A phenylalanine on a loop of the bacterial MmcQ-like protein sits among several side chains of the starting nanobody. Around it, the target offers an acidic stretch, a hydrophobic patch and nearby lysines. All structures and changes in binding described here are predicted computationally, and none is confirmed by measurement.

Target sequence: MTKRQLINYCLEHYDCILDYPFDEVTAVMKLTANQKMFALIAERNESVYINLKCNPDEALILRDQFGCITEGYHMNKKHWNTVIQDGDVPFELVQTMMDNSYDLVKPKMKK

Starting nanobody: QVQLVESGGGLVQAGGSLRLSCAASGITDNILGMGWYRQAPGKERELVAGIVYIGDSTYYADSVKGRFTISRDNAKNTVYLQMNSLKPEDTAVYYCAALVADEDLRQYWGQGTQVTVSS

A model of the two together, with the target as the first chain:
Amino acid sequence: MTKRQLINYCLEHYDCILDYPFDEVTAVMKLTANQKMFALIAERNESVYINLKCNPDEALILRDQFGCITEGYHMNKKHWNTVIQDGDVPFELVQTMMDNSYDLVKPKMKK
Amino acid sequence: QVQLVESGGGLVQAGGSLRLSCAASGITDNILGMGWYRQAPGKERELVAGIVYIGDSTYYADSVKGRFTISRDNAKNTVYLQMNSLKPEDTAVYYCAALVADEDLRQYWGQGTQVTVSS
């Protein structure tokens, strides 16, 4: 997926807004409920990257299973994965990781 | 937690120069980028200049291009804003900001430093 496709997907499926906190190219997806960010989407060396929050145990499993998933670049390696959009990554995997990141960041209600 | 401390603001005449500094302390390992925003009275806070570490990218608002320069030191926990050819419309509170991805991905703010440019 392209950077624009990832941004548009997030805007359509989650209660979030788009922001560019320090340049015109590094996008963050912010939850409207609490202004926390669940995704950072950028390009580097002609590759699109999406950075997503993940459960620490699951993050290790995903990195072992998929070469396109690495520890978060310049991010806390326990909580954040980087997913490279290199054409080999299944879109359903990226969708699941975005859903999980959003769920981890949104306010939790017990019940 | 990250704390940001700005310094270097003050009163200067039009055409003059100031250098702002912002030092980050605390859990600084996961800073993705830093930059400067400003807010004039009655106006919204606006991004003036930024550095994104993950892309080695720099940004300047059109109103300051060619006059302002953002830089960082070798430790990468301090950023500077060199402001030359200052104009009265540059008068604002200047805020340092940092994007940090620890357990949460958040933007942290300094308390701000006043820059006043008189004619």

Numbering runs sequentially along each chain, without an antibody scheme. Substitutions are always in the binder, and each variant is compared with the parent sequence, the best design up to that point.

Does L32V, in CDR1, make this a better or a worse binder?

Prediction: A better binder. Leucine packs against target H74 and M75, whereas valine only grazes them and L40. Binder Y53 now reaches target H74, I54 reaches M75 and L105 reaches L40, so the shorter side chain may let its neighbours settle closer. L32V enters the parent sequence.

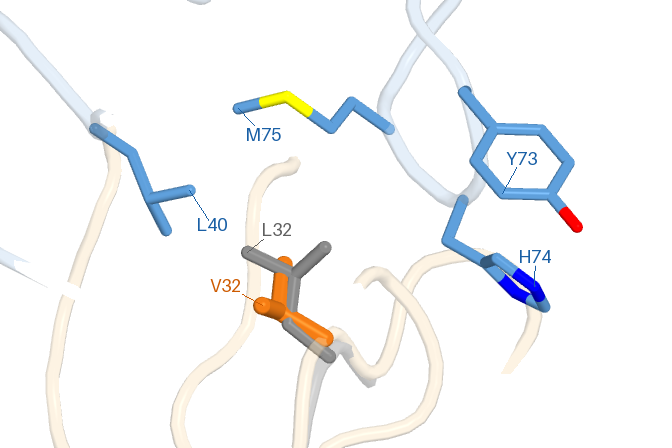
L32V beside target L40, Y73, H74 and M75, with the old side chain gray, the new one orange and target residues blue. The close-ups each come from a single predicted structure, whose polar contacts are dashed; the text follows the consensus of the predictions, so the two can differ.

Say we engineer G55A and S57R into CDR2. Gain, loss, or no real change in binding?

Prediction: Gain. Arginine replaces serine's hydrogen bond to target D23 with a salt bridge and also lies against V25, a plausible fit for this acidic loop. Alanine lightly brushes target T26, A42, E43 and R44, and binder Y59 gains a hydrogen bond to target E24. Both substitutions are kept, their separate shares unknown.

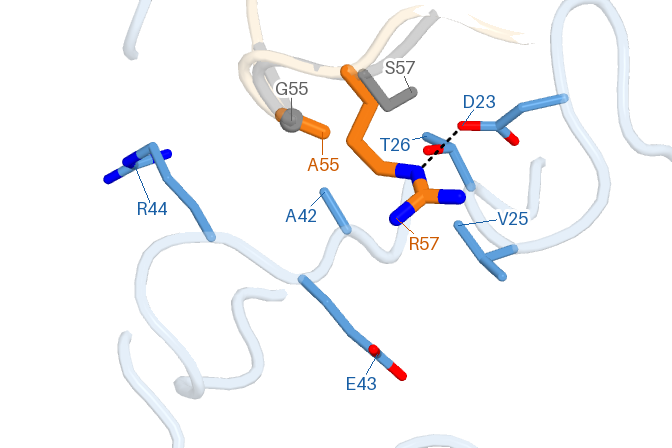
S57R and G55A with target D23, V25, T26, A42, E43 and R44.

How should the variant with V52A and L105I rank against the parent sequence?

Prediction: Below it. Alanine in CDR2 gives up valine's packing on target F22, D23 and T26. Isoleucine in CDR3 keeps target M37 and W80 but trades L40 for M75. Binder Y37 and A97 also leave F22, so looser packing may explain the decline.

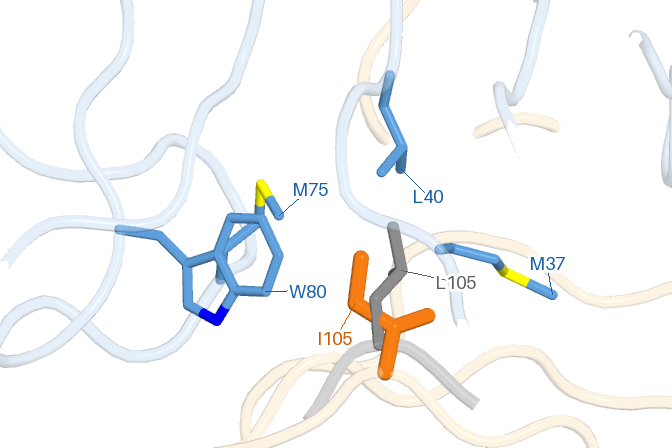
L105I with target M37, L40, M75 and W80.

Could G35A with Y59G weaken the interaction?

Prediction: Unlikely; it should stay similar. Removing the CDR2 tyrosine sacrifices packing on target F22, D23 and E24 and the hydrogen bond to E24, while the CDR1 alanine adds little contact. A new backbone hydrogen bond from binder G50 to target F22 may compensate. The parent sequence stays.

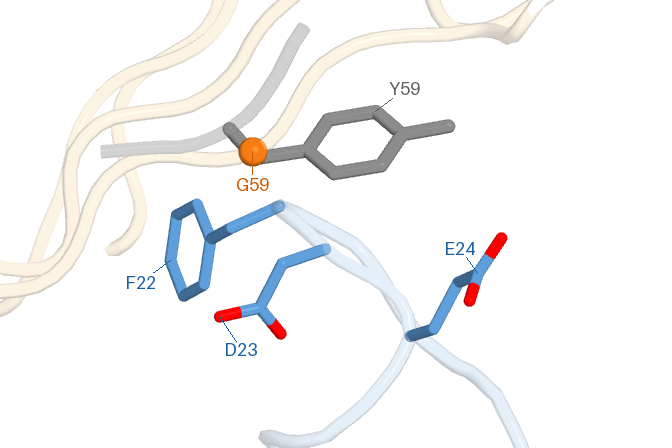
Y59G with target F22, D23 and E24.

Do N30R and R57S together make a better or a worse binder?

Prediction: A worse binder. Arginine in CDR1 still rests on target M75 and N76 but lacks asparagine's hydrogen bond to the N76 backbone. Serine at 57 exchanges the salt bridge to target D23 for a hydrogen bond and lets go of V25. Either loss could contribute.

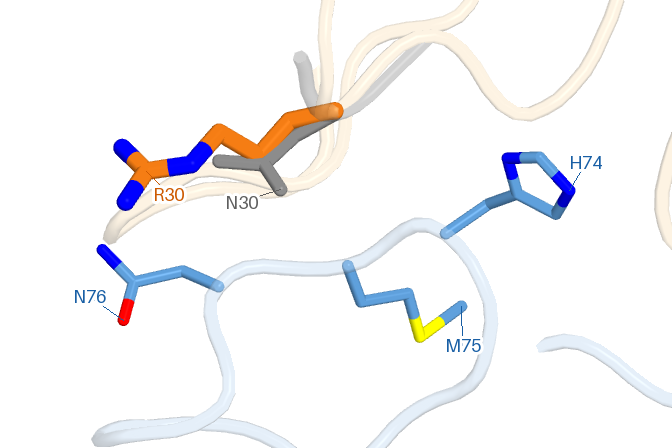
N30R with target H74, M75 and N76.

Suppose CDR2 takes I54V and Y59K. Gain, loss, or no real change?

Prediction: Loss. Valine retains target L40 and the backbone hydrogen bond to R44, but falls short of Y73 and M75. Lysine packs only on target D23 and forms no salt bridge despite the acidic surroundings. Since the variant with glycine at 59 holds level, the shortened residue 54 is a reasonable, unproven suspect.

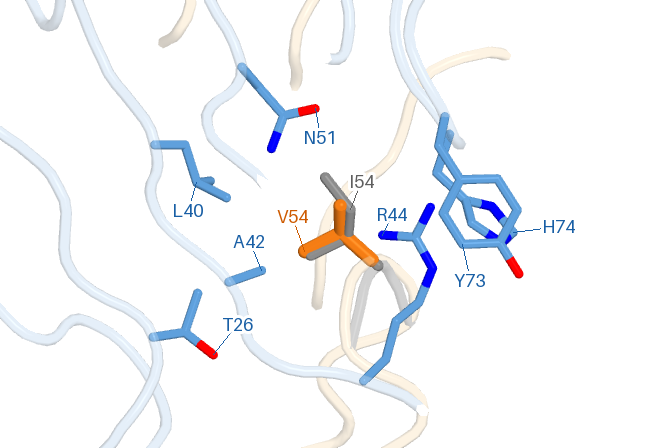
I54V with target L40, A42, R44, Y73 and H74.

Where should Y53H with A97V rank?

Prediction: Level with the parent sequence, which remains in place. Histidine in CDR2 leans on target H74 as tyrosine does, and valine in CDR3 takes over alanine's contact with target F22. Both appear able to do the old job.

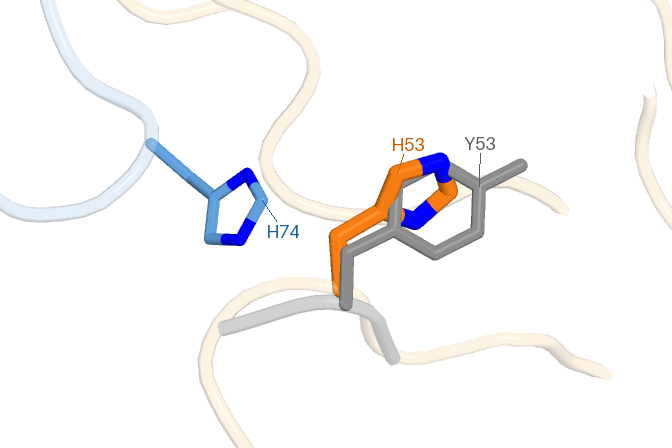
Y53H with target H74.

Could G33L with L105Y weaken binding?

Prediction: Yes, and greatly. Leucine in CDR1 packs on target F22, which glycine hardly reaches. Tyrosine at 105, however, keeps only target W80 and loses M37 and L40. Its rigid, polar-tipped ring may fit this hydrophobic patch poorly, though the pair cannot settle which substitution is responsible.

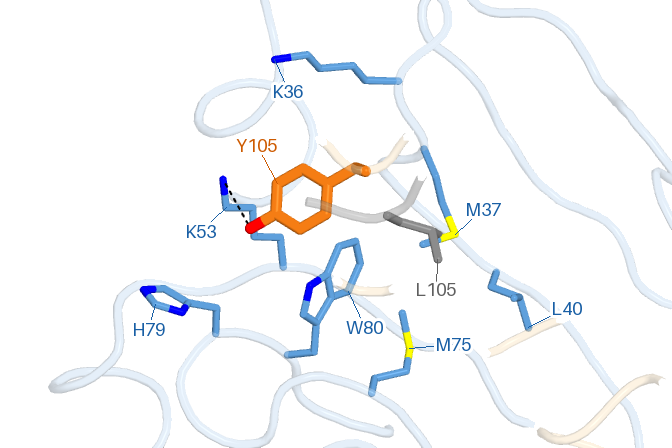
L105Y with target M37, L40, M75 and W80.

Does L105Y alone make a better or a worse binder?

Prediction: A far worse binder. Here tyrosine lies against target K30 and M37, away from L40 and W80, and binder L99 loses target M37. This substitution is enough for a large drop, suggesting that leucine's shape matters in spanning the patch.

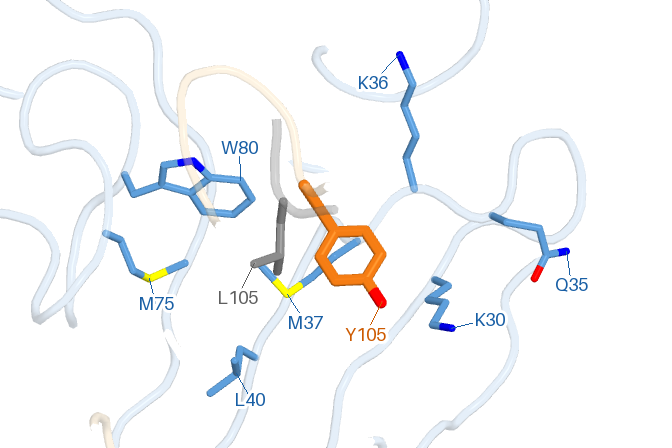
L105Y with target K30, M37, L40 and W80.

Say we introduce A55Y and A98S. Gain, loss, or no real change?

Prediction: Loss. The CDR2 tyrosine packs on target T26, L40, A42, R44 and Y49 and hydrogen-bonds to N51, all beyond alanine's light touch. CDR3 position 98 only skims target F22 with either side chain. Binder Y37 loses its packing on F22, but the contacts do not really explain the result.

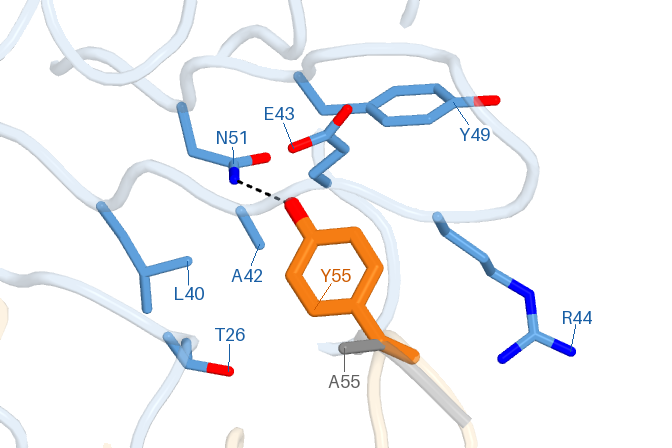
A55Y with target T26, L40, A42, R44, Y49 and N51.

How should N30Q with L99V rank?

Prediction: Level with the parent sequence, so neither is adopted. Glutamine stays on target M75 and N76 without the hydrogen bond to the N76 backbone, suggesting that this bond is dispensable. Valine in CDR3 preserves leucine's hydrophobic contacts with target F22 and M37 and adds P21.

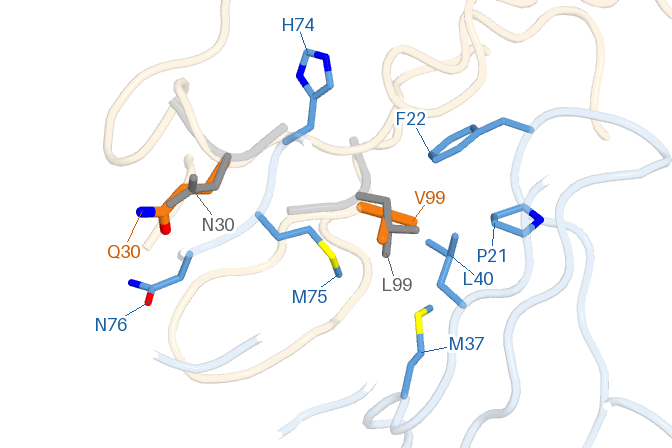
L99V and N30Q with target P21, F22, M37, M75 and N76.

Could V52H with L99A weaken the interaction?

Prediction: Yes, severely. The variant yields no reliable bound structure, so its contacts are unknown. Both original residues pack on target F22. A bulkier, polar histidine could crowd that ring while alanine leaves a gap beside it, but this is only inference.

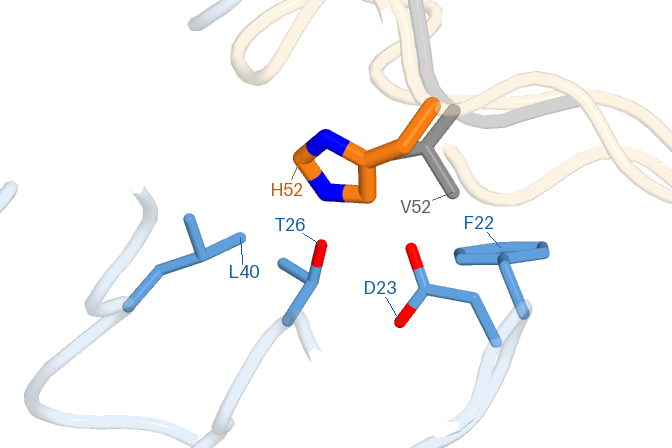
V52H with target F22, D23, T26 and L40.

Is the binder better or worse with Y59L and A101I?

Prediction: Far worse. Leucine at 59 keeps only target D23. Isoleucine in CDR3 retains alanine's contact with target M75 and backbone hydrogen bond to N76, and adds M37 and W80. Yet framework Y37 and L47 come off target F22, and Y37 loses its hydrogen bond to P21. The added bulk may shift the binder, though neither substitution is isolated.

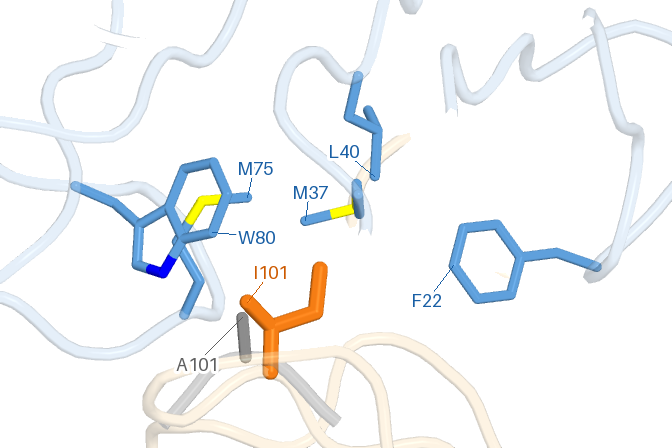
A101I with target F22, M37, L40, M75 and W80.

Suppose we make V52I and A55G. Gain, loss, or no real change?

Prediction: Loss. Isoleucine covers the same target residues as valine: F22, D23 and T26. Glycine gives up alanine's faint contacts with target T26, A42 and R44, and may make CDR2 more flexible.

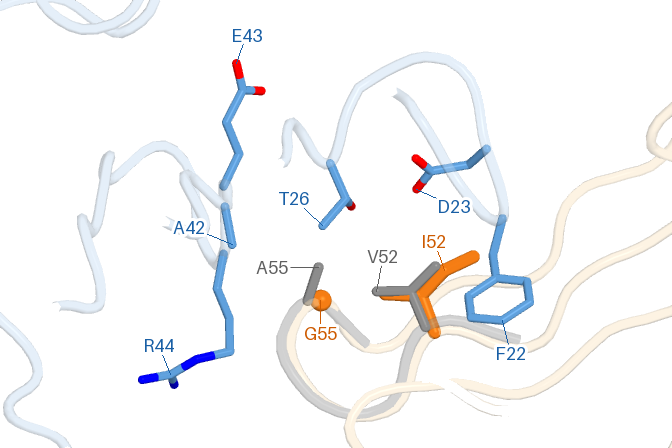
V52I and A55G with target F22, D23, T26, A42, E43 and R44.

Where should Y53T rank?

Prediction: Level with the parent sequence, which stays. Threonine packs on target H74 just as tyrosine and histidine do, so an aromatic ring seems unnecessary here.

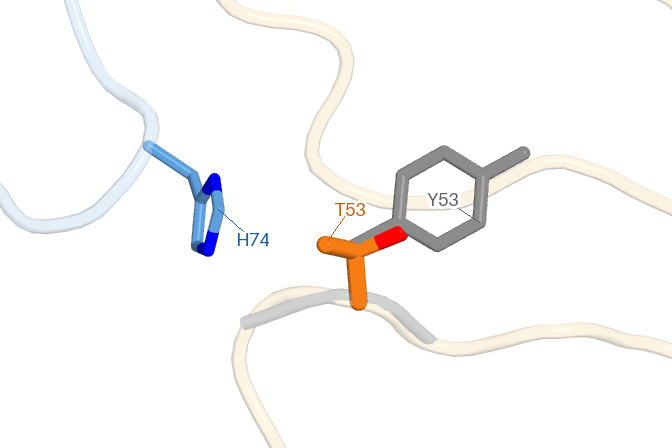
Y53T with target H74.

Could V52I alone weaken binding?

Prediction: Unlikely; it should stay similar, and valine is retained. Both branched side chains pack on target F22, D23 and T26. This points to A55G as the likely cost in the earlier pair, and suggests that alanine helps despite its slight contacts.

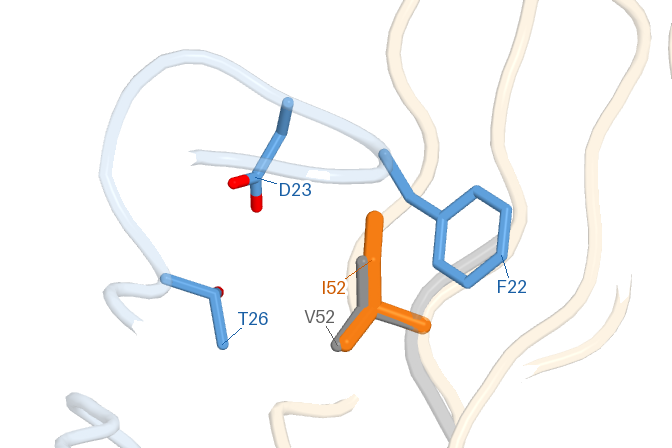
V52I with target F22, D23 and T26.

Do G33A and Q107M make a better or a worse binder?

Prediction: A better binder. Alanine in CDR1 and methionine in CDR3 both pack on target F22, and methionine also covers P21, where glycine and glutamine make only glancing contact. Closer nonpolar cover of this loop plausibly outweighs the loss of binder Y37's packing on F22 and Y59's hydrogen bond to target E24. Both join the parent sequence.

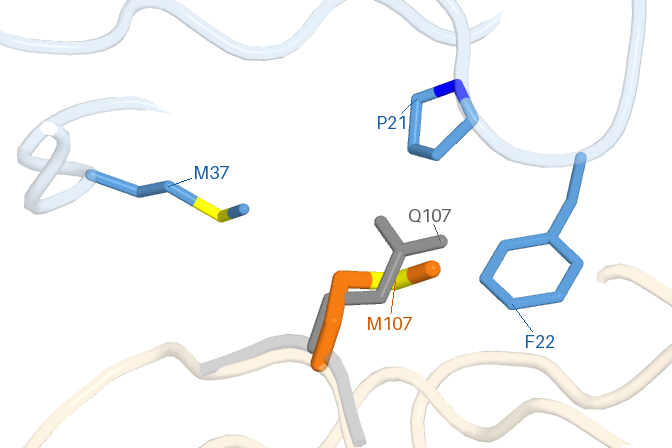
Q107M with target P21, F22 and M37.

Say we engineer in Y53H and D104E. Gain, loss, or no real change?

Prediction: No real change, and neither is kept. Histidine again rests on target H74. The longer acid in CDR3 moves its salt bridge from target K53 to K36, apparently an even trade. Binder D56 gains a salt bridge to target R44 as I54 loses its backbone hydrogen bond there.

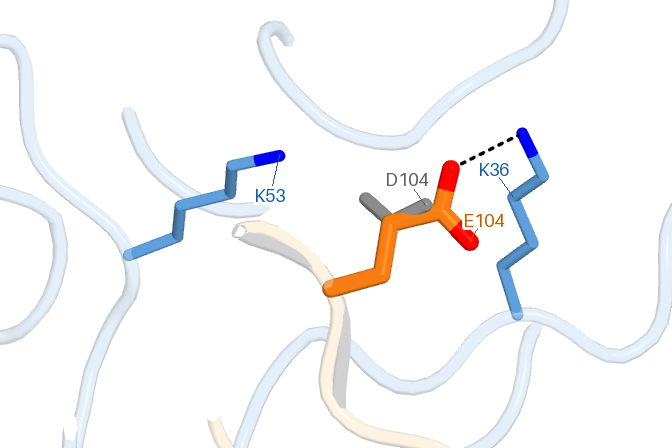
D104E with target K36 and K53.

The best design overall carries L32V, G33A, G55A, S57R and Q107M. It is predicted to bind far better than the starting nanobody, with a confidently modelled interface.

Final sequence: QVQLVESGGGLVQAGGSLRLSCAASGITDNIVAMGWYRQAPGKERELVAGIVYIADRTYYADSVKGRFTISRDNAKNTVYLQMNSLKPEDTAVYYCAALVADEDLRMYWGQGTQVTVSS

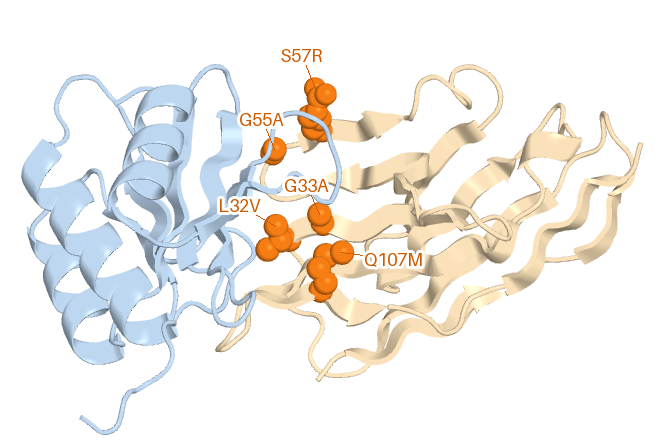
The whole final complex, with the target pale blue, the binder pale orange and side chains that differ from the start as orange spheres.

The predictions favor a close, nonpolar surround for target F22, supplied by binder A33, L47, A97 and M107, with valine or isoleucine at 52 and leucine or valine at 99. On the hydrophobic patch formed by target M37, L40, M75 and W80, they favor binder L105 and I54 alongside the compact V32 and A101. Alanine appears to suit position 55.

At the polar edges, the favored design pairs binder R57 with target D23, places an acid at 104 by the target's lysines, and hydrogen-bonds through CDR3 to target K53, N76 and W80. Binder position 53 tolerates varied side chains.

The clearest substitution to avoid is L105Y. With less certainty, since they appear only in pairs, the predictions also disfavor alanine or histidine at 52, valine at 54, glycine or tyrosine at 55, alanine at 99 and isoleucine at 101. Added contacts alone do not ensure stronger predicted binding to this target.